The target was a PIN domain-containing protein from Bifidobacterium.

Target sequence: MTKPVALLDANVFPPVWLLDVLLTMDEHQVFDAVWSQRILEEVRRAMIDRLRRNQKEIENFMDCFISMNPTHCVYGWESSEMMLKLPDADDRHVLAAALVADADYIVTYNLKDFPQAELQKYSIAAVHPDVFLCEMFDVNRNSMLRVMNEVVESKDNPPRTMAEEIAHLRSLRLCEFSERLRDCYGLRA

Starting minibinder sequence: GPYDAARKEVRKRLKEDKSDLSPDDKLVNIFFALLEEFTKLSNKNAVRFLFILGIDTYYGTDFM

Co-folded model of the target and the binder:
Amino acid sequence: MTKPVALLDANVFPPVWLLDVLLTMDEHQVFDAVWSQRILEEVRRAMIDRLRRNQKEIENFMDCFISMNPTHCVYGWESSEMMLKLPDADDRHVLAAALVADADYIVTYNLKDFPQAELQKYSIAAVHPDVFLCEMFDVNRNSMLRVMNEVVESKDNPPRTMAEEIAHLRSLRLCEFSERLRDCYGLRA
Amino acid sequence: GPYDAARKEVRKRLKEDKSDLSPDDKLVNIFFALLEEFTKLSNKNAVRFLFILGIDTYYGTDFM
């Protein structure tokens, strides 16, 4: 079975408990995570007001991340962007990048901006992060359990429990995935 | 674990910083400096940790 390729929309970066799971999944080869420089720029824009740093400092921050993850960044999507039809023209770059990457998924909280009718012709599924995590869990349970063990073990100040990790994921509306984890770890009350 | 090097260095620099800056401003300065240093060292896990922690400063949660 071929390892899935999933383009990560900008809105899955700020929920860092989710982002940590997604990037750890990529490291464990559960799927190939991809993004574009435009997606990271949207993440960067959200950071400017909160970090109270000038634009140049934040650009350097993102450039460092990109330089350590060069195979994840998709280029060459700009020429196809304007030919795409989506409810919000500002989301066309996401679909364009997914096409160039031959992505199987677009992982996004914002499903309404990626109608099935438009994506069906490209063999790309836009999925909520909860759905994506459940699909990866259902087809690759053992790897996902290794991922979740590493995610919990990597947090040591204070040390975290699997129950606390699951509670955070549930607070991010990852409810079906959280239930799968509770069942596997014997944490249902 | 995979984040140990970066976490240790963030804690060290927070302890060493005797400036009048707010805790959040100290942390932001440390993020930018360490991200650059660990990138030069090619420490992919440290860069990932610092990237996530930098994003988390917006929400004020204790990611670690």

All structures and binding outcomes described here were computed predictions, and none was measured experimentally.

In trial 1, the substitution Y58->Q in helix 3 of the binder weakened predicted binding. It replaced an aromatic ring with a smaller, flexible amide. Neither version had a reliably modelled position on the target, so the loss could not be traced to a contact. The starting design remained the reference, the best design so far, on which each new substitution was made.

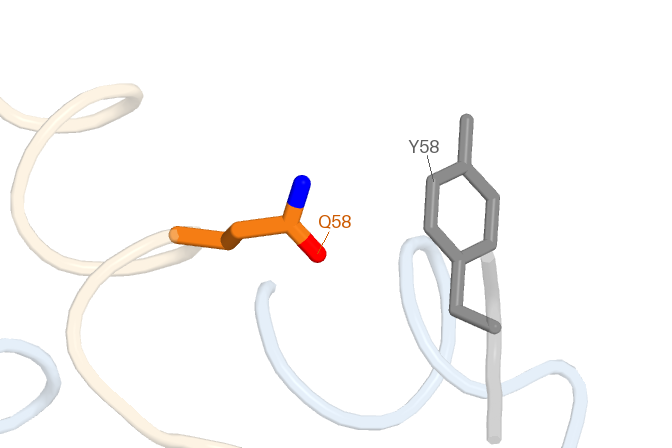
Y58->Q, with the old binder laid onto the new pose, the old side chain gray and the new one orange; target residues, blue in close-ups, were too distant to be drawn here. Each close-up shows one of several predicted models, with close polar atoms joined by dashes; some don't hold up in repeat predictions, and the text doesn't count them.

According to the prediction in trial 2, the L35->Y variant bound the target worse than the reference. This helix 2 position exchanged an aliphatic side chain for a longer, rigid ring bearing a hydroxyl. The added bulk or polarity may have been unfavorable, but both complexes were too uncertain to tell. L35 was retained.

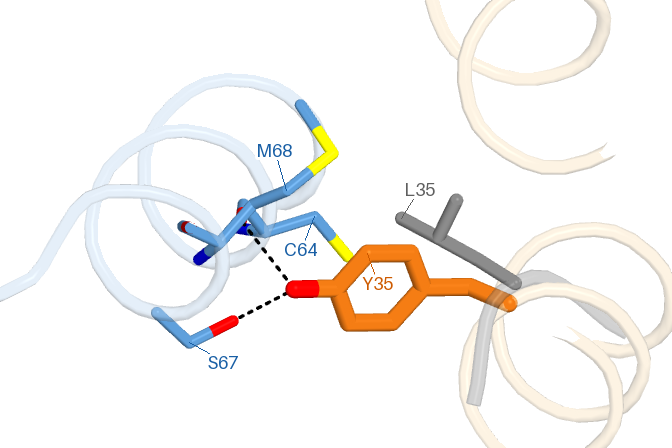
L35->Y with target C64, S67 and M68, the old binder superposed on the new pose.

When the binder underwent V47->E in trial 3, its complex with the target was expected to form less readily. A small hydrophobic residue in helix 3 became a charged one. Burying a carboxylate without a partner is generally costly, although no dependable binding geometry was available to confirm that explanation. The substitution was dropped.

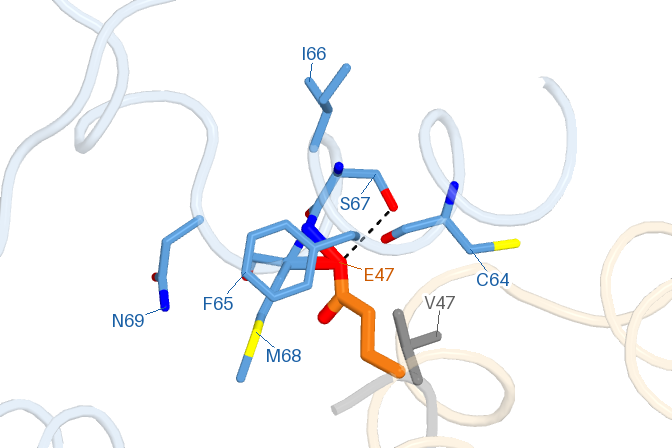
V47->E with target residues including C64, F65 and M68.

Trial 4 concerned M64->Y, and predicted binding held at about the same level. This residue was the last in the binder and lay in a loop. Chain ends are often mobile and tolerant of substitution, which might account for the result. Placement on the target remained unresolved, and the reference kept M64.

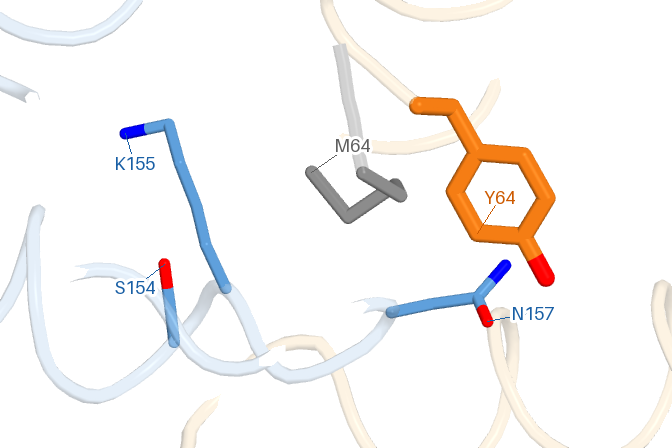
M64->Y with target S154, K155 and N157.

The binder with G54->W, in trial 5, was predicted to underperform the reference. The smallest residue was replaced by the largest within helix 3. An indole needs considerable room, whether it faces the target or the binder's own helices, so crowding was plausible, though the uncertain models could not establish it. G54 stayed.

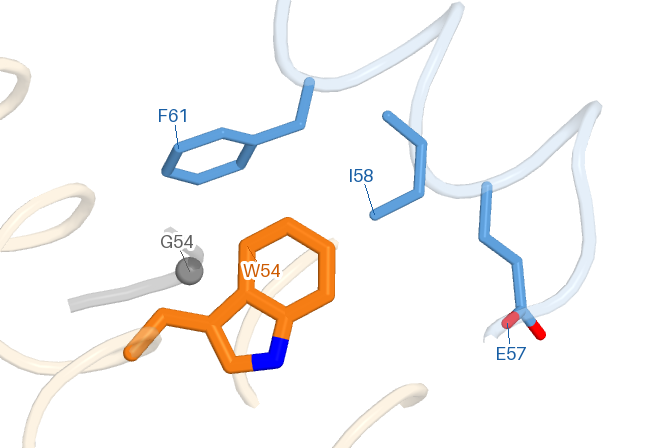
G54->W with target E57, I58 and F61.

In trial 6, N43->D weakened modelled binding. The substitution nearly preserved side-chain shape while adding a negative charge to the loop between binder helices 2 and 3. It also removed the amide's ability to donate hydrogen bonds. Without a settled interface, neither effect could be singled out, and N43 was kept.

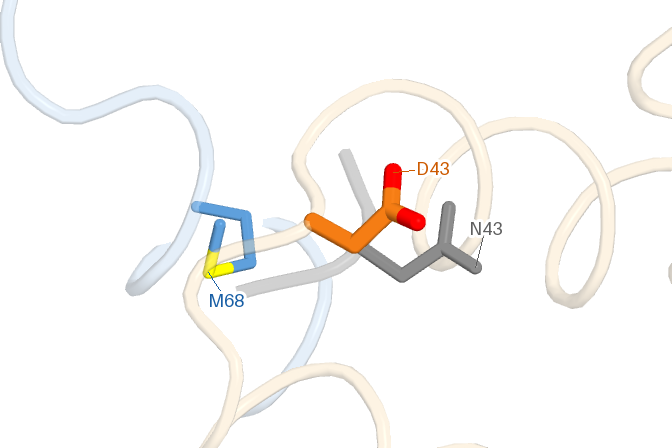
N43->D with target M68.

The prediction for trial 7 had the F51->V variant binding worse than the reference. Valine kept this helix 3 position hydrophobic, but offered less surface and a branched shape less suited to a helix. Either could have mattered, as contacts could not be assigned with confidence before or after. The phenylalanine was retained.

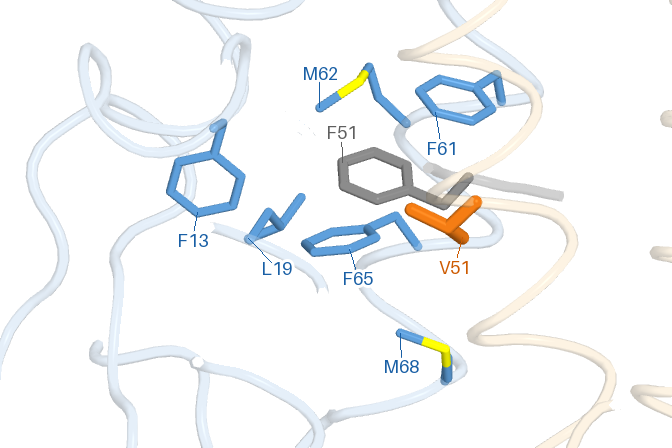
F51->V with target residues including F13, F61, M62 and F65.

With R48->W in trial 8, the complex was computed to form less readily. A flexible, positively charged side chain in binder helix 3 gave way to a bulky neutral ring, which could not form salt bridges. The binder's orientation was again undetermined, and the reference did not change.

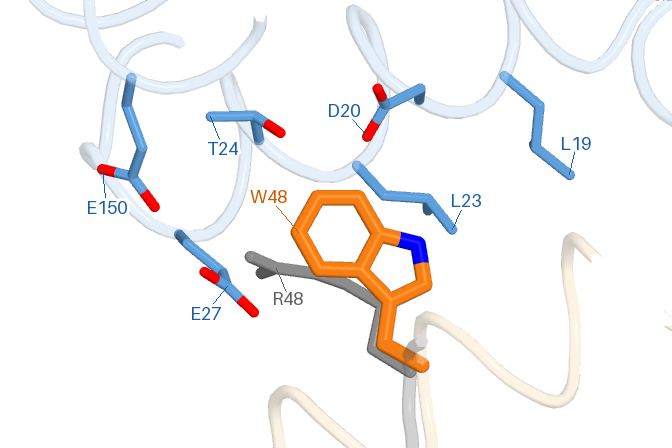
R48->W with target residues including D20, L23, E27 and E150.

Trial 9 examined R48->Q at the same position, and predicted binding worsened. Glutamine is polar and flexible, so bulk alone could not explain the losses at this site. Both replacements removed the positive charge, suggesting that it was useful, although these models identified no reliable partner for it. R48 was kept.

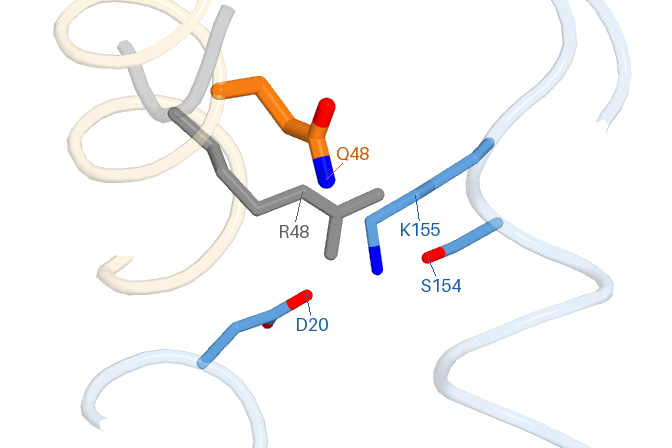
R48->Q with target D20, S154 and K155, the old binder superposed on the new pose.

In trial 10, the binder with D56->I fell short of the reference in the prediction. An acidic residue in helix 3 became a bulkier, branched hydrophobic one, and the binder still lacked a well-defined site on the target. Removing the charge in this way was evidently no benefit, and the substitution was set aside.

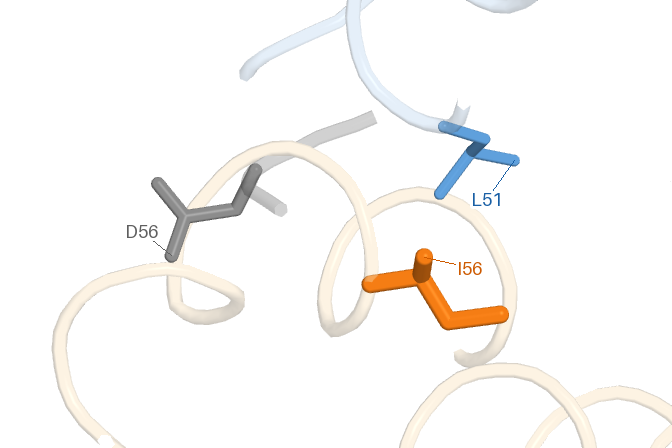
D56->I with target L51, the old binder superposed on the new pose.

I55->M, in trial 11, weakened predicted binding. The two side chains are hydrophobic and similar in volume, but methionine is unbranched and loses more freedom when packed. Shape may therefore have mattered at this helix 3 position, though neither complex was certain enough to show how. The starting design remained the reference.

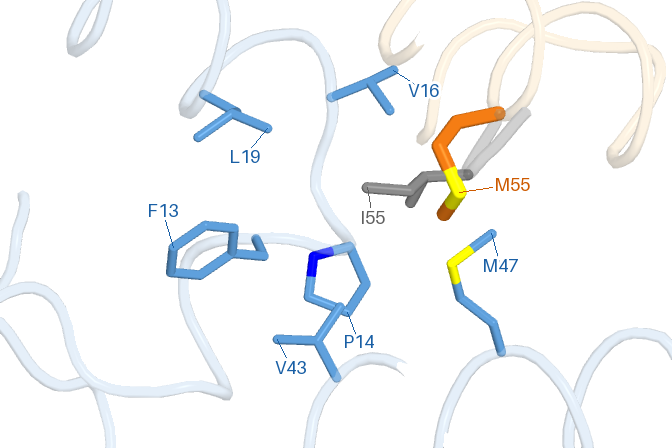
I55->M with target residues including F13, V16, V43 and M47.

According to the prediction in trial 12, the D56->A variant bound the target far better than the reference. The binder now took up a well-defined position, with A56 in helix 3 resting against target V16. A methyl group suits such a nonpolar neighbor, whereas aspartate would have to shed water without gaining a polar partner. Because isoleucine had also removed the charge and fared worse, the site probably required a residue that was small as well as uncharged. Alanine's strong preference for helices may also have contributed. D56->A was carried forward in the new reference.

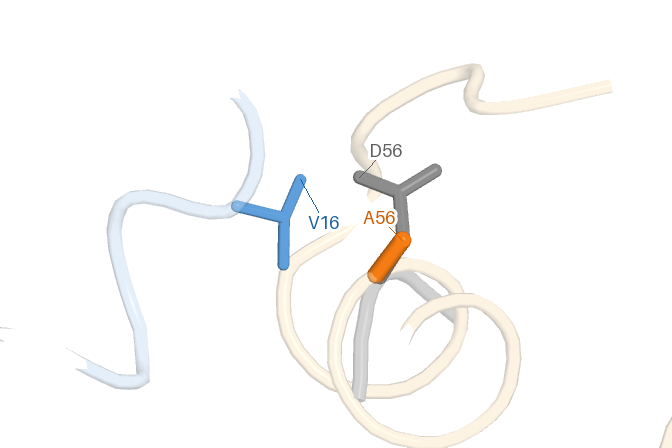
D56->A with target V16.

When this binder underwent Y58->W in trial 13, its complex was expected to form less readily. Binder Y58 had formed a hydrogen bond to the backbone of target A46 and lain against target A46, M47 and R50. Tryptophan kept the M47 contact and reached target L51, but lost the hydrogen bond and the packing with A46 and R50. The wider ring apparently fitted this stretch of target helix less well. The substitution was not adopted.

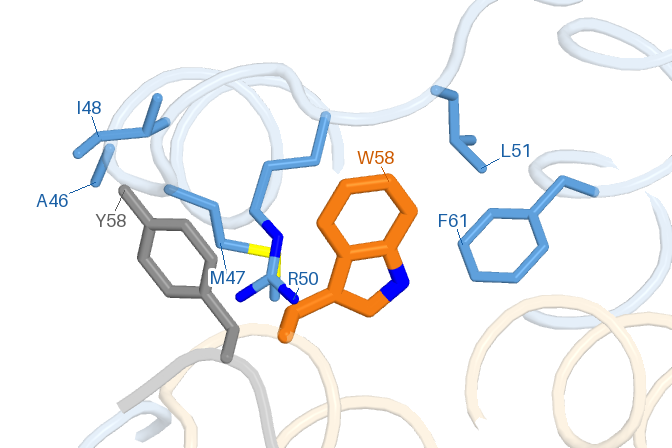
Y58->W with target residues including A46, M47, R50 and L51.

Trial 14 concerned Y58->A, and predicted binding improved. Alanine gave up the hydrogen bond and packing with target A46, but still met target M47 and R50 and added L51. Elsewhere, binder V28 gained contact with target R53 and binder Y59 with target R50, while the salt bridge between binder D24 and target R50 was lost. Since glutamine (in the starting background) and tryptophan had both been unfavorable, a small nonpolar side chain may have let the neighboring surfaces settle together, outweighing the lost polar interactions. Y58->A joined D56->A in the reference.

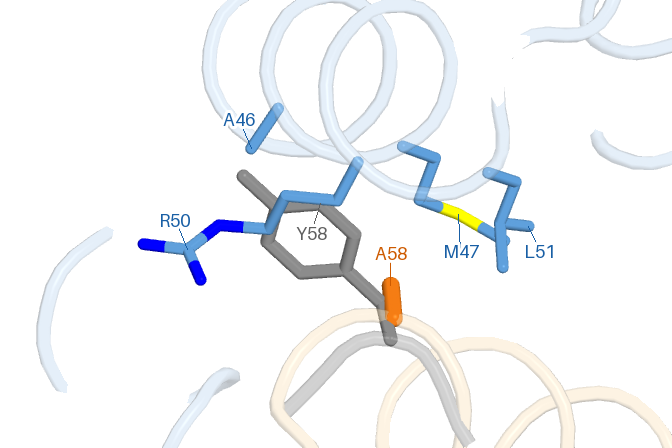
Y58->A with target A46, M47, R50 and L51.

The binder with R7->K, in trial 15, roughly matched the reference in predicted binding. From binder helix 1, R7 had formed a hydrogen bond to the backbone of target S154 and a salt bridge with target D156. Lysine reproduced both, suggesting that either long, positively charged donor could serve there. With no clear advantage to lysine, R7 was retained.

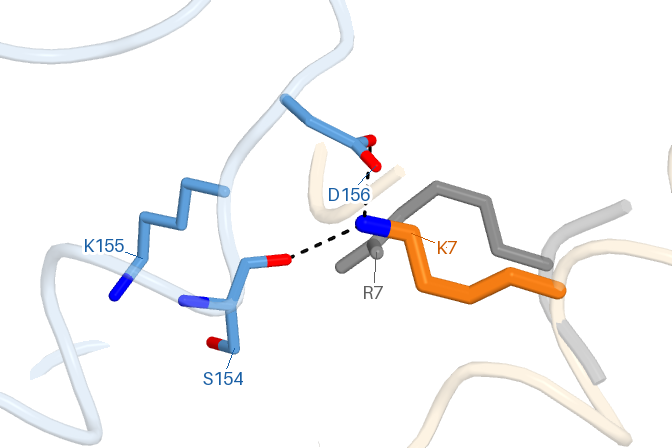
R7->K with target S154, K155 and D156.

In trial 16, F31->I improved predicted binding. F31, in binder helix 2, had packed against target F61, whereas isoleucine only grazed it, so the local contact did not explain the gain. New interactions appeared elsewhere: binder E36 formed a hydrogen bond with target N60, and binder F51 reached target L23. Removing the ring may have allowed helices 2 and 3 to seat more favorably. F31->I was added to the reference.

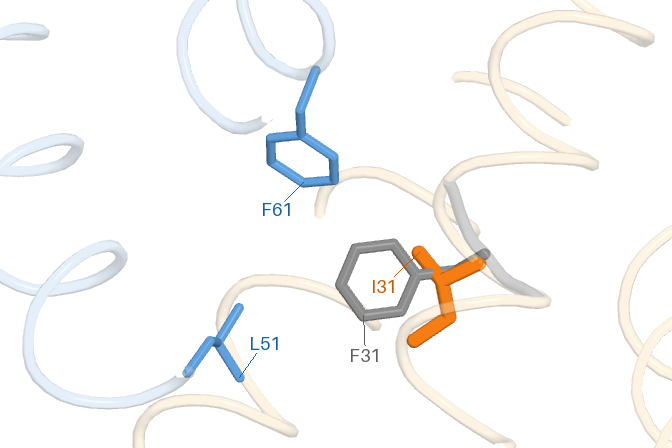
F31->I with target L51 and F61.

According to the prediction in trial 17, the R7->K variant of this updated binder bound about as well as the reference. Lysine again preserved the hydrogen bond to the target S154 backbone and the salt bridge with target D156. The contact between binder F51 and target L23 disappeared without an evident penalty, suggesting that it was not decisive alone. The reference kept R7.

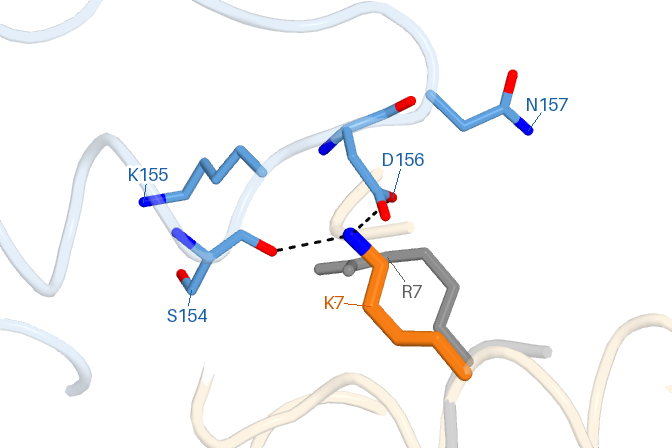
R7->K with target S154, K155, D156 and N157.

The best design of the series was the trial 16 variant, F31->I/D56->A/Y58->A. It had a confidently modelled interface and was predicted to bind far better than the starting design.

Final minibinder sequence: GPYDAARKEVRKRLKEDKSDLSPDDKLVNIIFALLEEFTKLSNKNAVRFLFILGIATAYGTDFM

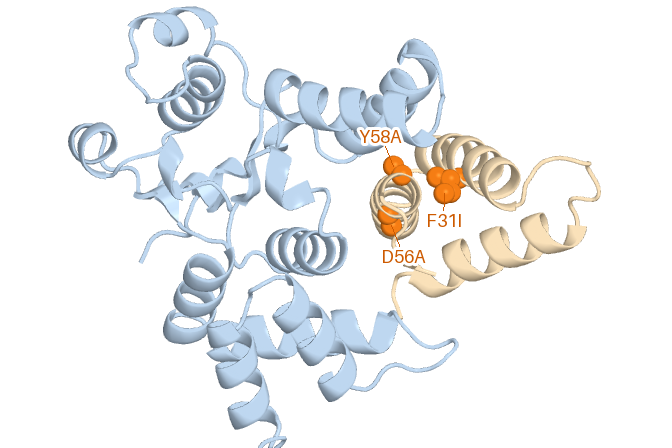
The whole final complex, with the target pale blue, the binder pale orange and the side chains of F31->I/D56->A/Y58->A as orange spheres.

Overall, the predictions favored a binder that presented a hydrophobic face of helix 3 to this target. In the final model, binder F51 lay among target F13, L23, F61, M62 and F65, and binder I55 met target F13, V16, V43 and M47. Binder V47 covered target F65 and M68, while binder I52, which was never varied, contacted target V16, L19, D20 and L23. This arrangement was consistent with a need for a large aromatic residue at binder position 51, a branched aliphatic one at 55 and a nonpolar one at 47. That reading remained an inference, since those positions were varied only while the binder's placement was uncertain.

Helix 2 extended the nonpolar surface, with binder F32 and L35 against target F61, and charged residues complemented it. Binder R48 formed salt bridges with target E27 and E150, a likely reason why both neutral replacements fared worse. Binder D25 paired with target R53, and either arginine or lysine at binder position 7 paired with target D156.

Beside the main hydrophobic contacts, the predictions favored smaller binder side chains: alanine at 56 above all, alanine at 58, and isoleucine over phenylalanine at 31. They disfavored acidic residues at 43, 47 and 56, added bulk at 35 and 54, isoleucine at 56, and glutamine or tryptophan at 58. The preferred binder kept its hydrophobic anchors at 47, 51 and 55 and its positive charge at 48, with small nonpolar residues facing target V16 and the target helix bearing M47, R50 and L51.